# Replacements in a minibinder against an EthD family reductase

The target is a bacterial EthD family reductase.

Target sequence: MVRITVLYPAGEGKKFDHDYYVRKHMALVRQRLGKYGLVRTEVDKGVAGGAPGAPAPYVTAGHLYFNALADFQKGMGEHGKEIMADVPNYTNIQPQIQISEIIG

Starting binder: GKEEKEEEKKEKYLKFFMKLMFLLFLAQAQEILEDYENGDKEEVEEDLENAIDFFKKFKKHYEEDPNEEYEKMYIEMKEILIKLLKLVKQ

Backbone model:
């Protein structure tokens, strides 16, 4: 099983619409990628950093769980352009992506 | 104007999408090489078919919105795929 983590870094002038992301963007993701072995989605809202008084380094993280990396590759090949085109509707943050194998 | 800002936003996220597709293709190519080295012929055939299909989708997106950066990615992907095809079908 693999997890795709989409991170939205905090910073001055950065905006993020959590309601749209949860209710619209992630619904689009599930609707388009659901037939490509998408197991579940999760959304994190940043609360704090790891040091006393530190702000969260990321305002949001989205997680997509797939049975295999090949499933994510196929889904993104077919629908990724449409999915990425939706990003400006909820944020001006450039997302960062990590693809992880779940080993624990 | 507003149309120019929307076009700028679309180009920014199209660039991110195209880079992601390129990186995913490189991961596919590495998987093909690993399966080939392990003698996993059935996996190699399936992985190669998936990589060809993915390349065709990248090519379609490049042709819809051509630019120099995407052209470099396209050429590199094409060269990698040709090398893999020669290796596997020898």
């Amino acid at each position: 099983m693999v997890r795709i983590t989409v991170l939205y870094p905090a910073g001055e002038g950065k905006k993020f619409d959590h309601d749209y992301y949860v209710r619209k963007h992630m619904a689009l993701v599930r609707q388009r990628l659901g037939k490509y072995g998408l197991v579940r989605t999760e959304v994190d809202k940043g609360v704090a950093g790891g040091a006393p008084g530190a702000p969260a380094p990321y305002v949001t993280a989205g997680h997509l769980y797939f049975n295999a990396l090949a499933d994510f590759q196929k889904g993104m090949g077919e629908h990724g352009k449409e999915i990425m085109a939706d990003v400006p509707n909820y944020t001006n943050i450039q997302p960062q992506i990590q693809i992880s194998e779940i080993i624990g | 104007g507003k149309e120019e800002k929307e076009e700028e936003k679309k180009e920014k996220y199209l660039k991110f999408f195209m880079k992601l597709m390129f990186l995913l293709f490189l991961a596919q190519a590495q998987e093909i090489l690993e399966d080939y080295e392990n003698g996993d012929k059935e996996e190699v055939e399936e992985d190669l078919e998936n990589a060809i299909d993915f390349f065709k989708k990248f090519k379609k997106h490049y042709e819809e919105d051509p630019n120099e950066e995407y052209e470099k990615m396209y050429i590199e992907m094409k060269e990698i795929l040709i090398k893999l095809l020669k290796l596997v079908k020898q």

Every structure here is a computer model of target and binder together, and every binding outcome is a prediction, not a measurement.

## M21Q/L24Q/E31L

Does M21Q/L24Q/E31L bind better than, worse than or the same as the current lead, the starting binder?

Prediction: Far worse. In the binder's first helix, Leu24 packs against target Phe72 and Gln73, while Met21 and Glu31 only graze the target. The mutant has no reliable docked arrangement. Putting polar glutamine beside an aromatic ring may contribute.

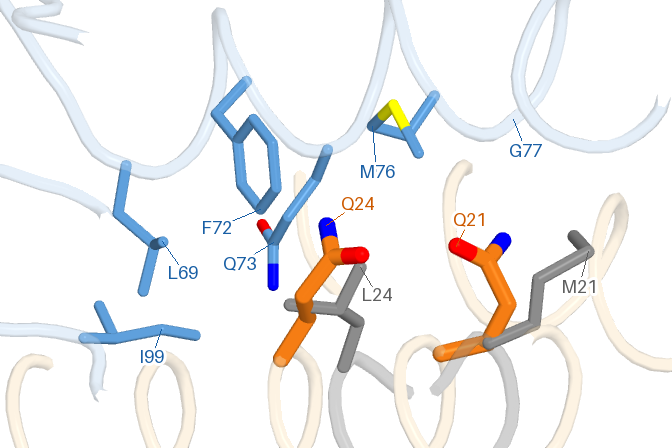
L24Q and M21Q near target Phe72, Gln73 and Gly77, with old side chains gray, new ones orange and target residues blue. These views use one predicted model apiece and draw its polar contacts as dashes; the text follows the consensus of the predictions, so the two can differ.

## F16W/E31I/F54T

Does F16W/E31I/F54T leave binding unchanged?

Prediction: No, it drops sharply. Binder Phe16 lies against target Met84, Pro95 and Ile97; the bulkier tryptophan keeps Pro95 but shifts toward Val87 and Pro88, perhaps displacing binder Tyr13, which loses both. Ile31 reaches target Leu69, but in the binder's second helix Thr54 gives up phenylalanine's contacts with target Gln73 and Gly77.

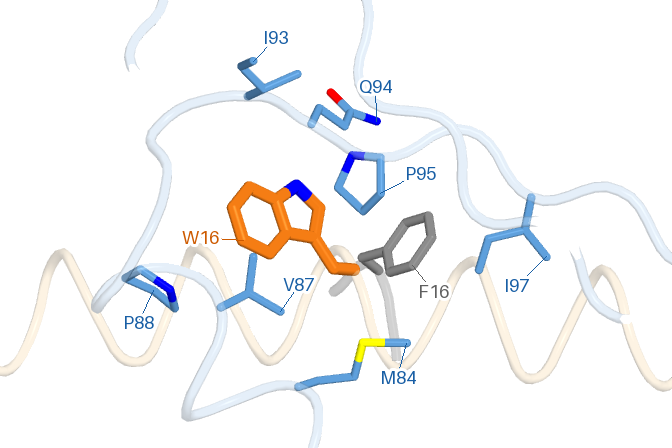
F16W beside target Met84, Val87, Pro88, Pro95 and Ile97.

## Y13Q/F17L/M21N

True or false: Y13Q/F17L/M21N binds less well than the current lead.

Prediction: True, by a wide margin, and its placement is uncertain. Binder Tyr13 covers target Val87 and Pro88, and binder Phe17 covers target Gly80, Lys81 and Met84. Removing both rings along with Met21 probably leaves too little nonpolar surface to bury.

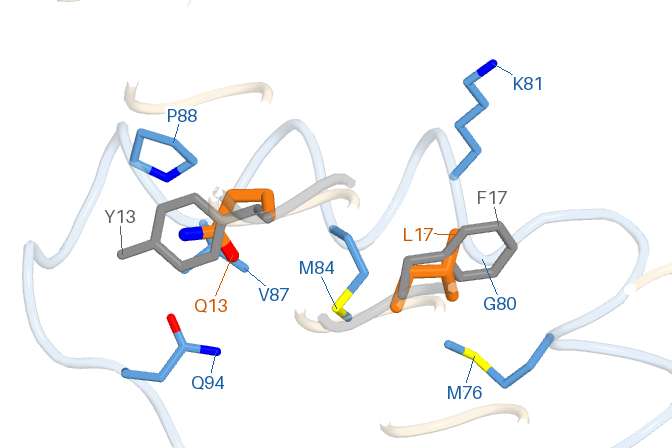
Y13Q and F17L near target Gly80, Lys81, Met84, Val87 and Pro88.

## Y13L/F16H/F54H

What is the net effect of Y13L/F16H/F54H on binding?

Prediction: A large loss, with no dependable complex. Leucine lacks the hydroxyl with which binder Tyr13 can hydrogen-bond to the backbone of target Ile93, and two packing phenylalanines become smaller, more polar histidines. Their separate effects cannot be told apart.

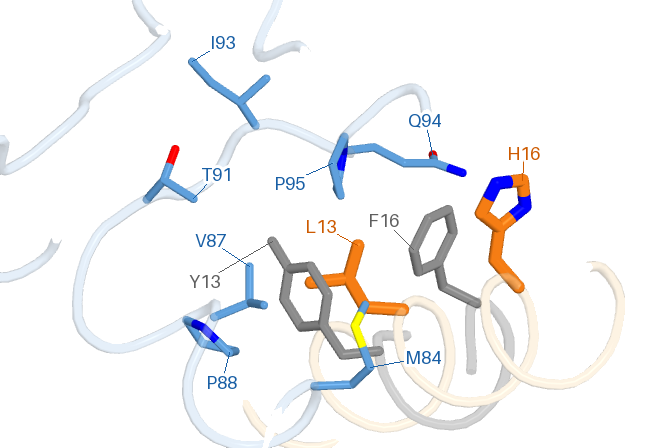
Y13L and F16H near target Met84, Val87, Ile93 and Pro95.

## K9F/L20W/H61Y

Is K9F/L20W/H61Y better, worse or the same for binding?

Prediction: About the same, so the current lead stays. Binder position 9 moves from target Pro88 to Lys81, Met84 and Ala85, and position 20 from target Ile97 to Phe72 and Met76. Tyr61 adds hydrogen bonds to the target backbone at Gly77 and Glu78. Binder Leu24 loses target Phe72, however, and Gln28 loses target Gln73, so gains and losses may cancel.

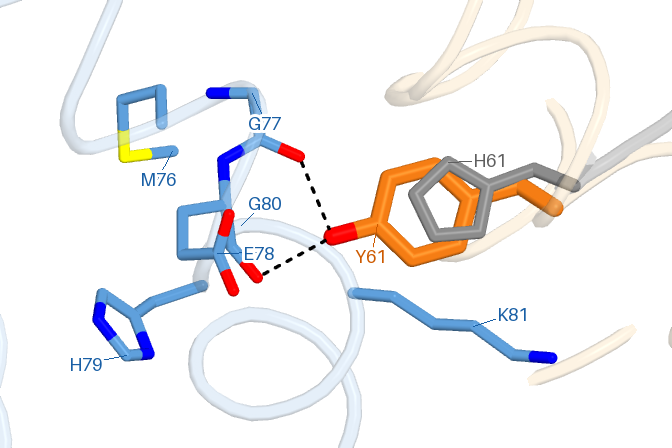
H61Y beside target Gly77, Glu78 and Lys81.

## F16Y/F17W/M21I

Is binding unchanged by F16Y/F17W/M21I?

Prediction: No, it falls steeply, and the mutant finds no convincing fit. Binder Phe16 and Phe17 both touch target Met84. Enlarging both rings while branching position 21 may crowd this patch; staying aromatic is not enough.

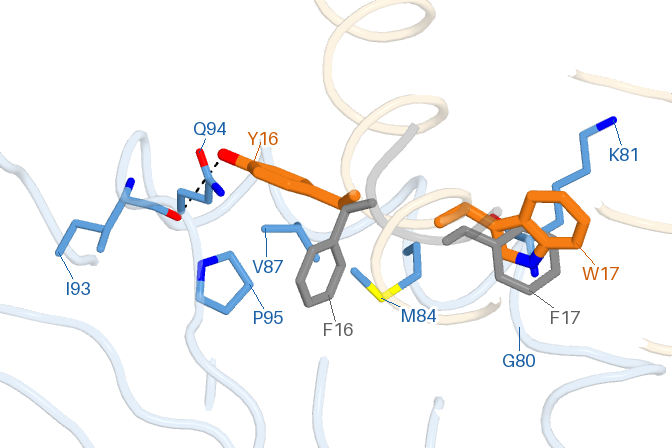
F16Y and F17W near target Gly80, Met84 and Pro95.

## L24F/Q28E/F54L

True or false: L24F/Q28E/F54L weakens binding.

Prediction: True. All three binder positions meet target Gln73. Phe24 still packs against it and Phe72 but loses leucine's backbone hydrogen bond, while Glu28 and Leu54 only brush it. Binder Leu20 also leaves target Ile97, suggesting a poorer seating of the helix.

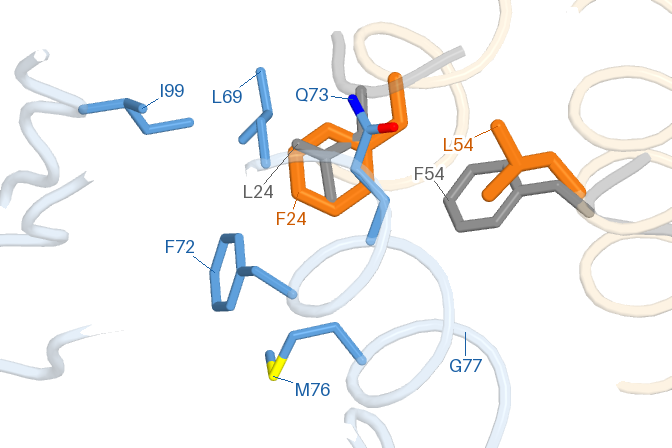
L24F and F54L near target Phe72, Gln73 and Gly77.

## K9I/L24T/Q28D

What does K9I/L24T/Q28D do to binding overall?

Prediction: A large net loss. Binder Ile9 keeps target Pro88 and Asp28 keeps target Gln73, but the short, polar Thr24 loses target Phe72 and the backbone hydrogen bond to Gln73. That makes position 24 the likeliest cause.

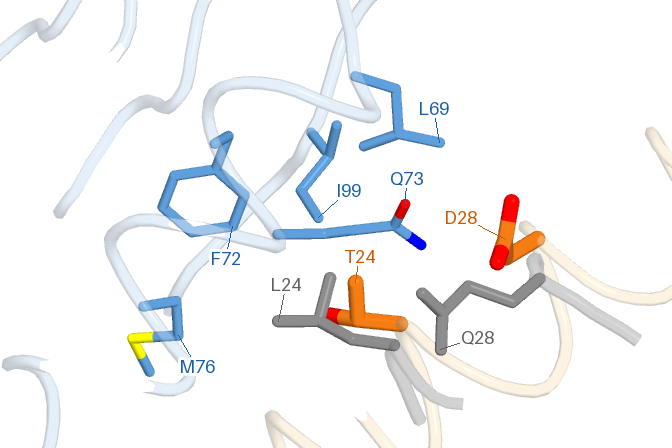
L24T and Q28D near target Phe72 and Gln73.

## F17L/F54E/E64K

Compared with the current lead, is F17L/F54E/E64K better, worse or the same?

Prediction: Far worse, with no trustworthy placement. Two packing rings disappear from the binder, and Glu64, which forms a salt bridge with target Lys81, takes on a positive charge that could repel it.

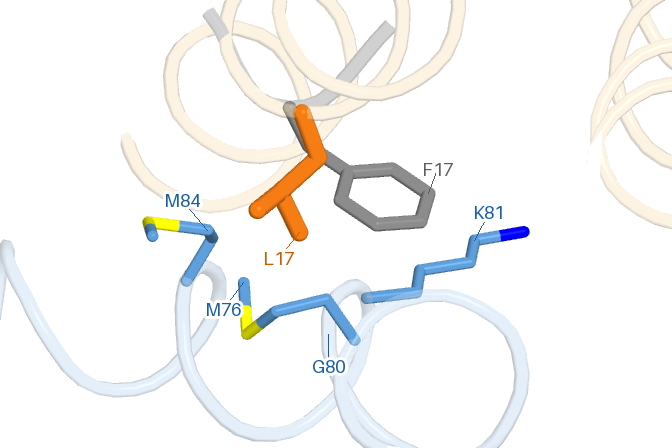
F17L near target Gly80, Lys81 and Met84, with the mutant laid onto the earlier design's pose.

## K9R/Y13E/F17Y

Does binding stay the same with K9R/Y13E/F17Y?

Prediction: No, it goes down. Binder Arg9 keeps target Pro88, and Tyr17 keeps phenylalanine's contacts while adding a hydrogen bond to the backbone of target Met76. Glu13 loses the bond to target Ile93 and sets a charge against nonpolar Val87 and Pro88, a plausible cost.

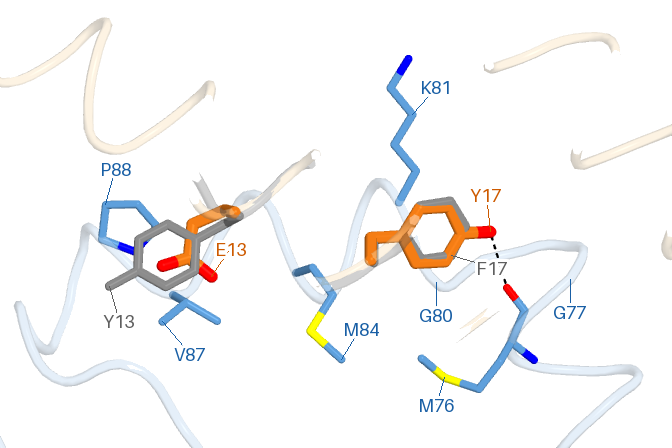
F17Y and Y13E near target Met76, Met84, Val87 and Pro88.

## F16R/A27L/E64D

True or false: F16R/A27L/E64D no longer binds as well as the current lead.

Prediction: False; it binds about as well, and is not adopted. Binder Arg16 trades target Met84, Pro95 and Ile97 for Gln94, and the shorter Asp64 loses the salt bridge to target Lys81. Leu27 reaches target Leu69, which alanine does not pack against, and this may compensate.

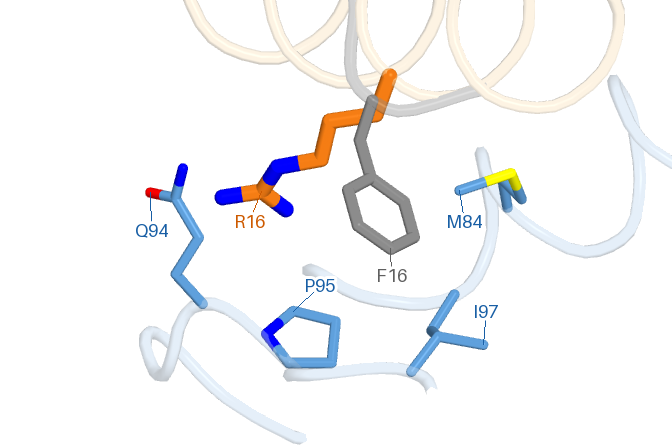
F16R beside target Met84, Gln94, Pro95 and Ile97.

## E6K/E34R/H61N

What is the net effect of E6K/E34R/H61N?

Prediction: A gain, making this mutant the current lead. Binder positions 6 and 34 make no lasting target contact before or after, and Asn61 touches target Lys81 less than histidine does. Binder Tyr13 adds target Pro95, but the contacts do not really explain the gain.

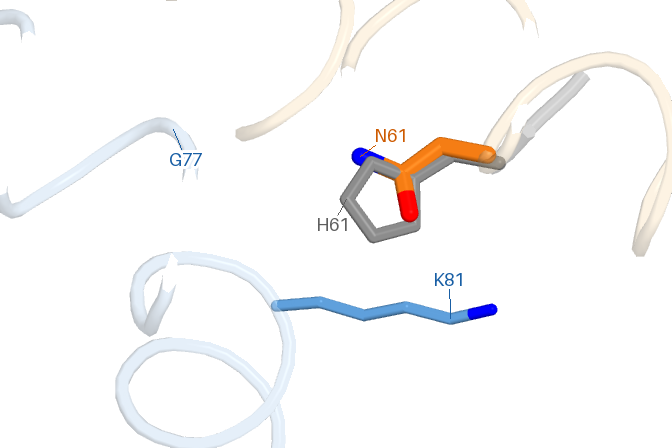
H61N beside target Gly77 and Lys81.

## Y13R/L20E/L24R

Is Y13R/L20E/L24R better than, worse than or level with the current lead?

Prediction: Far worse, and it docks unreliably. Three binder residues that cover target Val87, Ile97 and Phe72, respectively, all become charged. Burying charges against such nonpolar groups is probably costly.

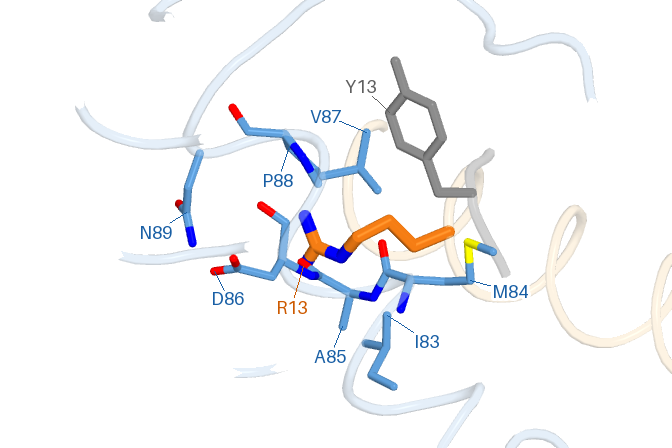
Y13R near target Met84, Val87 and Pro88, with the mutant laid onto the earlier design's pose.

## E63L/M77A/I82E

Does E63L/M77A/I82E leave binding as it is?

Prediction: No, it declines. These positions in the binder's second and third helices have no persistent target contact in either version, so contacts offer no explanation. Losing nonpolar Met77 and Ile82 might unsettle the binder's own fold.

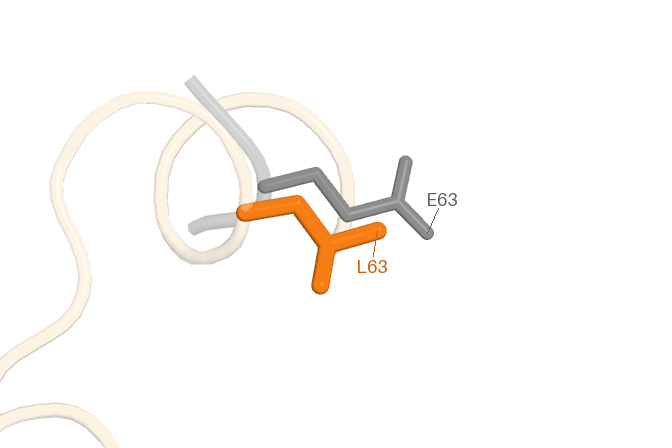
E63L, with no target residue close enough to be drawn.

## Y13M/L14N/L24E

True or false: Y13M/L14N/L24E falls short of the current lead.

Prediction: True, it binds less well. Binder Met13 keeps tyrosine's packing and adds target Met84, though the bond to Ile93 goes. Asn14 largely lets go of target Lys81, which also loses its salt bridge with binder Asp65. Glu24 hydrogen-bonds to target Gln73 and touches Met76 but abandons Phe72.

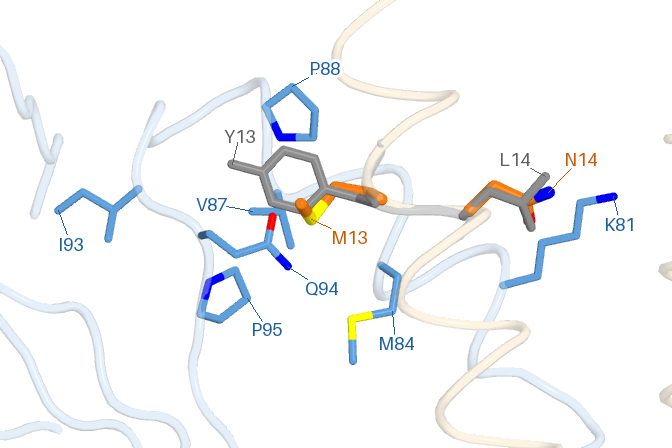
Y13M and L14N near target Lys81, Met84, Val87 and Pro95.

## Y13M/A27L/D53N

What is the net change in binding with Y13M/A27L/D53N?

Prediction: A gain, and this mutant becomes the current lead. Binder Met13 keeps target Val87 and Pro95 while losing Pro88 and the Ile93 hydrogen bond. Leu27 packs against target Leu69, which alanine only skims, and position 53 stays out of steady contact. The leucine pairing may help, though no replacement is tested alone. The preceding mutant's loss now looks more likely to stem from L14N or L24E.

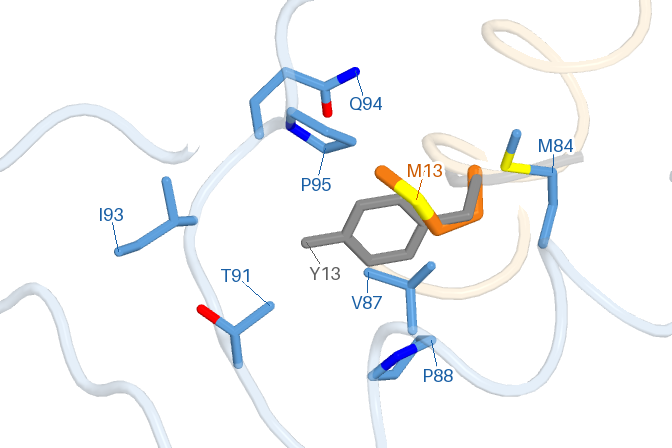
Y13M beside target Val87, Pro88, Ile93 and Pro95.

## Q28F/L33I/F54A

Does Q28F/L33I/F54A bind better, worse or the same?

Prediction: Worse. Binder Phe28 extends glutamine's contact with target Gln73 to Leu69 and Ala70, and position 33 stays off the interface. Ala54 keeps target Gln73 but loses Gly77, and binder Leu24 loses its backbone hydrogen bond. The added packing brings no overall benefit.

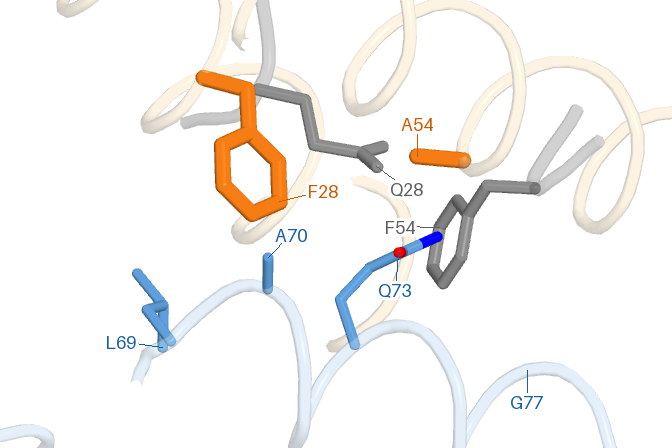
Q28F and F54A near target Leu69, Ala70, Gln73 and Gly77.

## L23V/F54A/K57A

Is binding left unchanged by L23V/F54A/K57A?

Prediction: Yes, roughly, and the current lead stays. Binder position 23 makes no steady contact, Ala54 again loses target Gly77, and Ala57 gives up lysine's salt bridge to target Glu78. New packing by binder Leu20, Met21 and Leu24 may offset this. Since F54A is tolerated here, Q28F or L33I is the likelier source of the preceding loss.

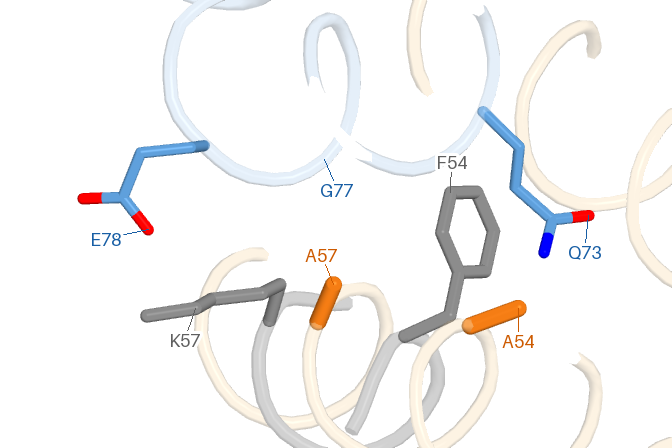
K57A and F54A near target Gln73, Gly77 and Glu78.

## L14Q/F16S/L24Y

True or false: L14Q/F16S/L24Y binds less well than the current lead.

Prediction: True, far less well, with no credible docked structure. Binder Leu14, against target Lys81, turns polar, and Phe16 shrinks to a serine probably too small to span target Met84 and Ile97. Tyrosine may also fit poorly where Leu24 meets target Phe72, Gln73 and Met76.

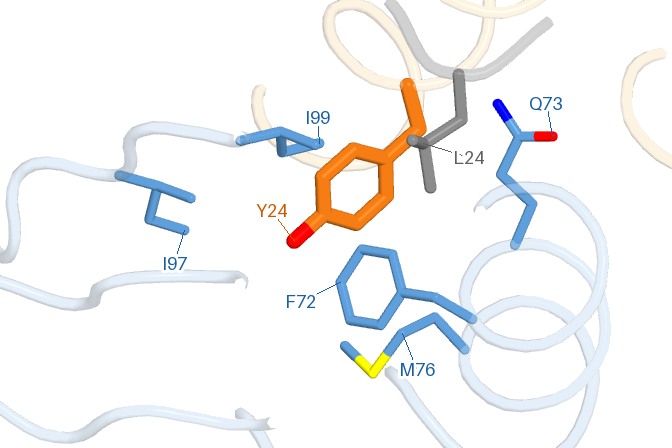
L24Y near target Phe72, Gln73 and Met76.

## What the predictions favor

The best design combines E6K/E34R/H61N with Y13M/A27L/D53N. It is predicted to bind far better than the starting binder, through a confidently modeled interface.

Final binder: GKEEKKEEKKEKMLKFFMKLMFLLFLLQAQEILRDYENGDKEEVEEDLENAINFFKKFKKNYEEDPNEEYEKMYIEMKEILIKLLKLVKQ

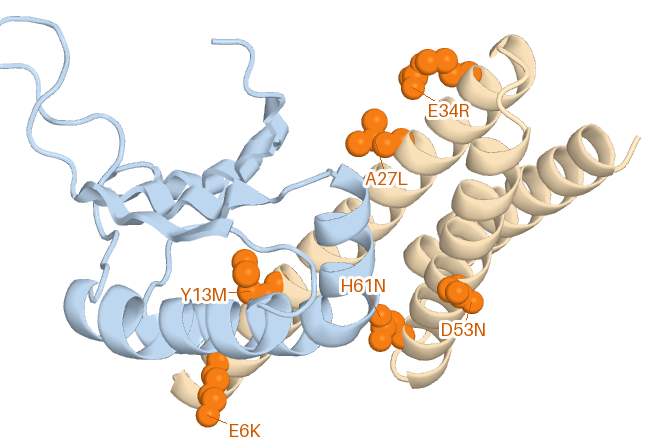
The whole final complex, target pale blue and binder pale orange, with side chains that differ from the start as orange spheres.

The predictions favor a nonpolar stripe along the binder's first helix: Met13 on target Val87 and Pro95, Leu14 on Lys81, Phe16 and Phe17 around Met84, Leu20 on Ile97, Leu24 on Phe72 and Met76, and Leu27 on Leu69. Leucine at 24 and phenylalanine at 17 look most worth keeping, since every mutant replacing either fares worse, though always alongside other replacements. Position 13 accepts tyrosine or methionine, while Arg16 and Trp20 each appear in a mutant that holds level.

At the edge, binder Lys57 pairs with target Glu78, and binder Glu64 and Asp65 with target Lys81. The bridges from 57 and 64, like the ring at 54, can each be lost in some combination without a predicted penalty.

The models argue against making several stripe positions polar or charged, enlarging 16 and 17 together, and assuming that extra contacts mean tighter binding or that residues away from the target are free to change.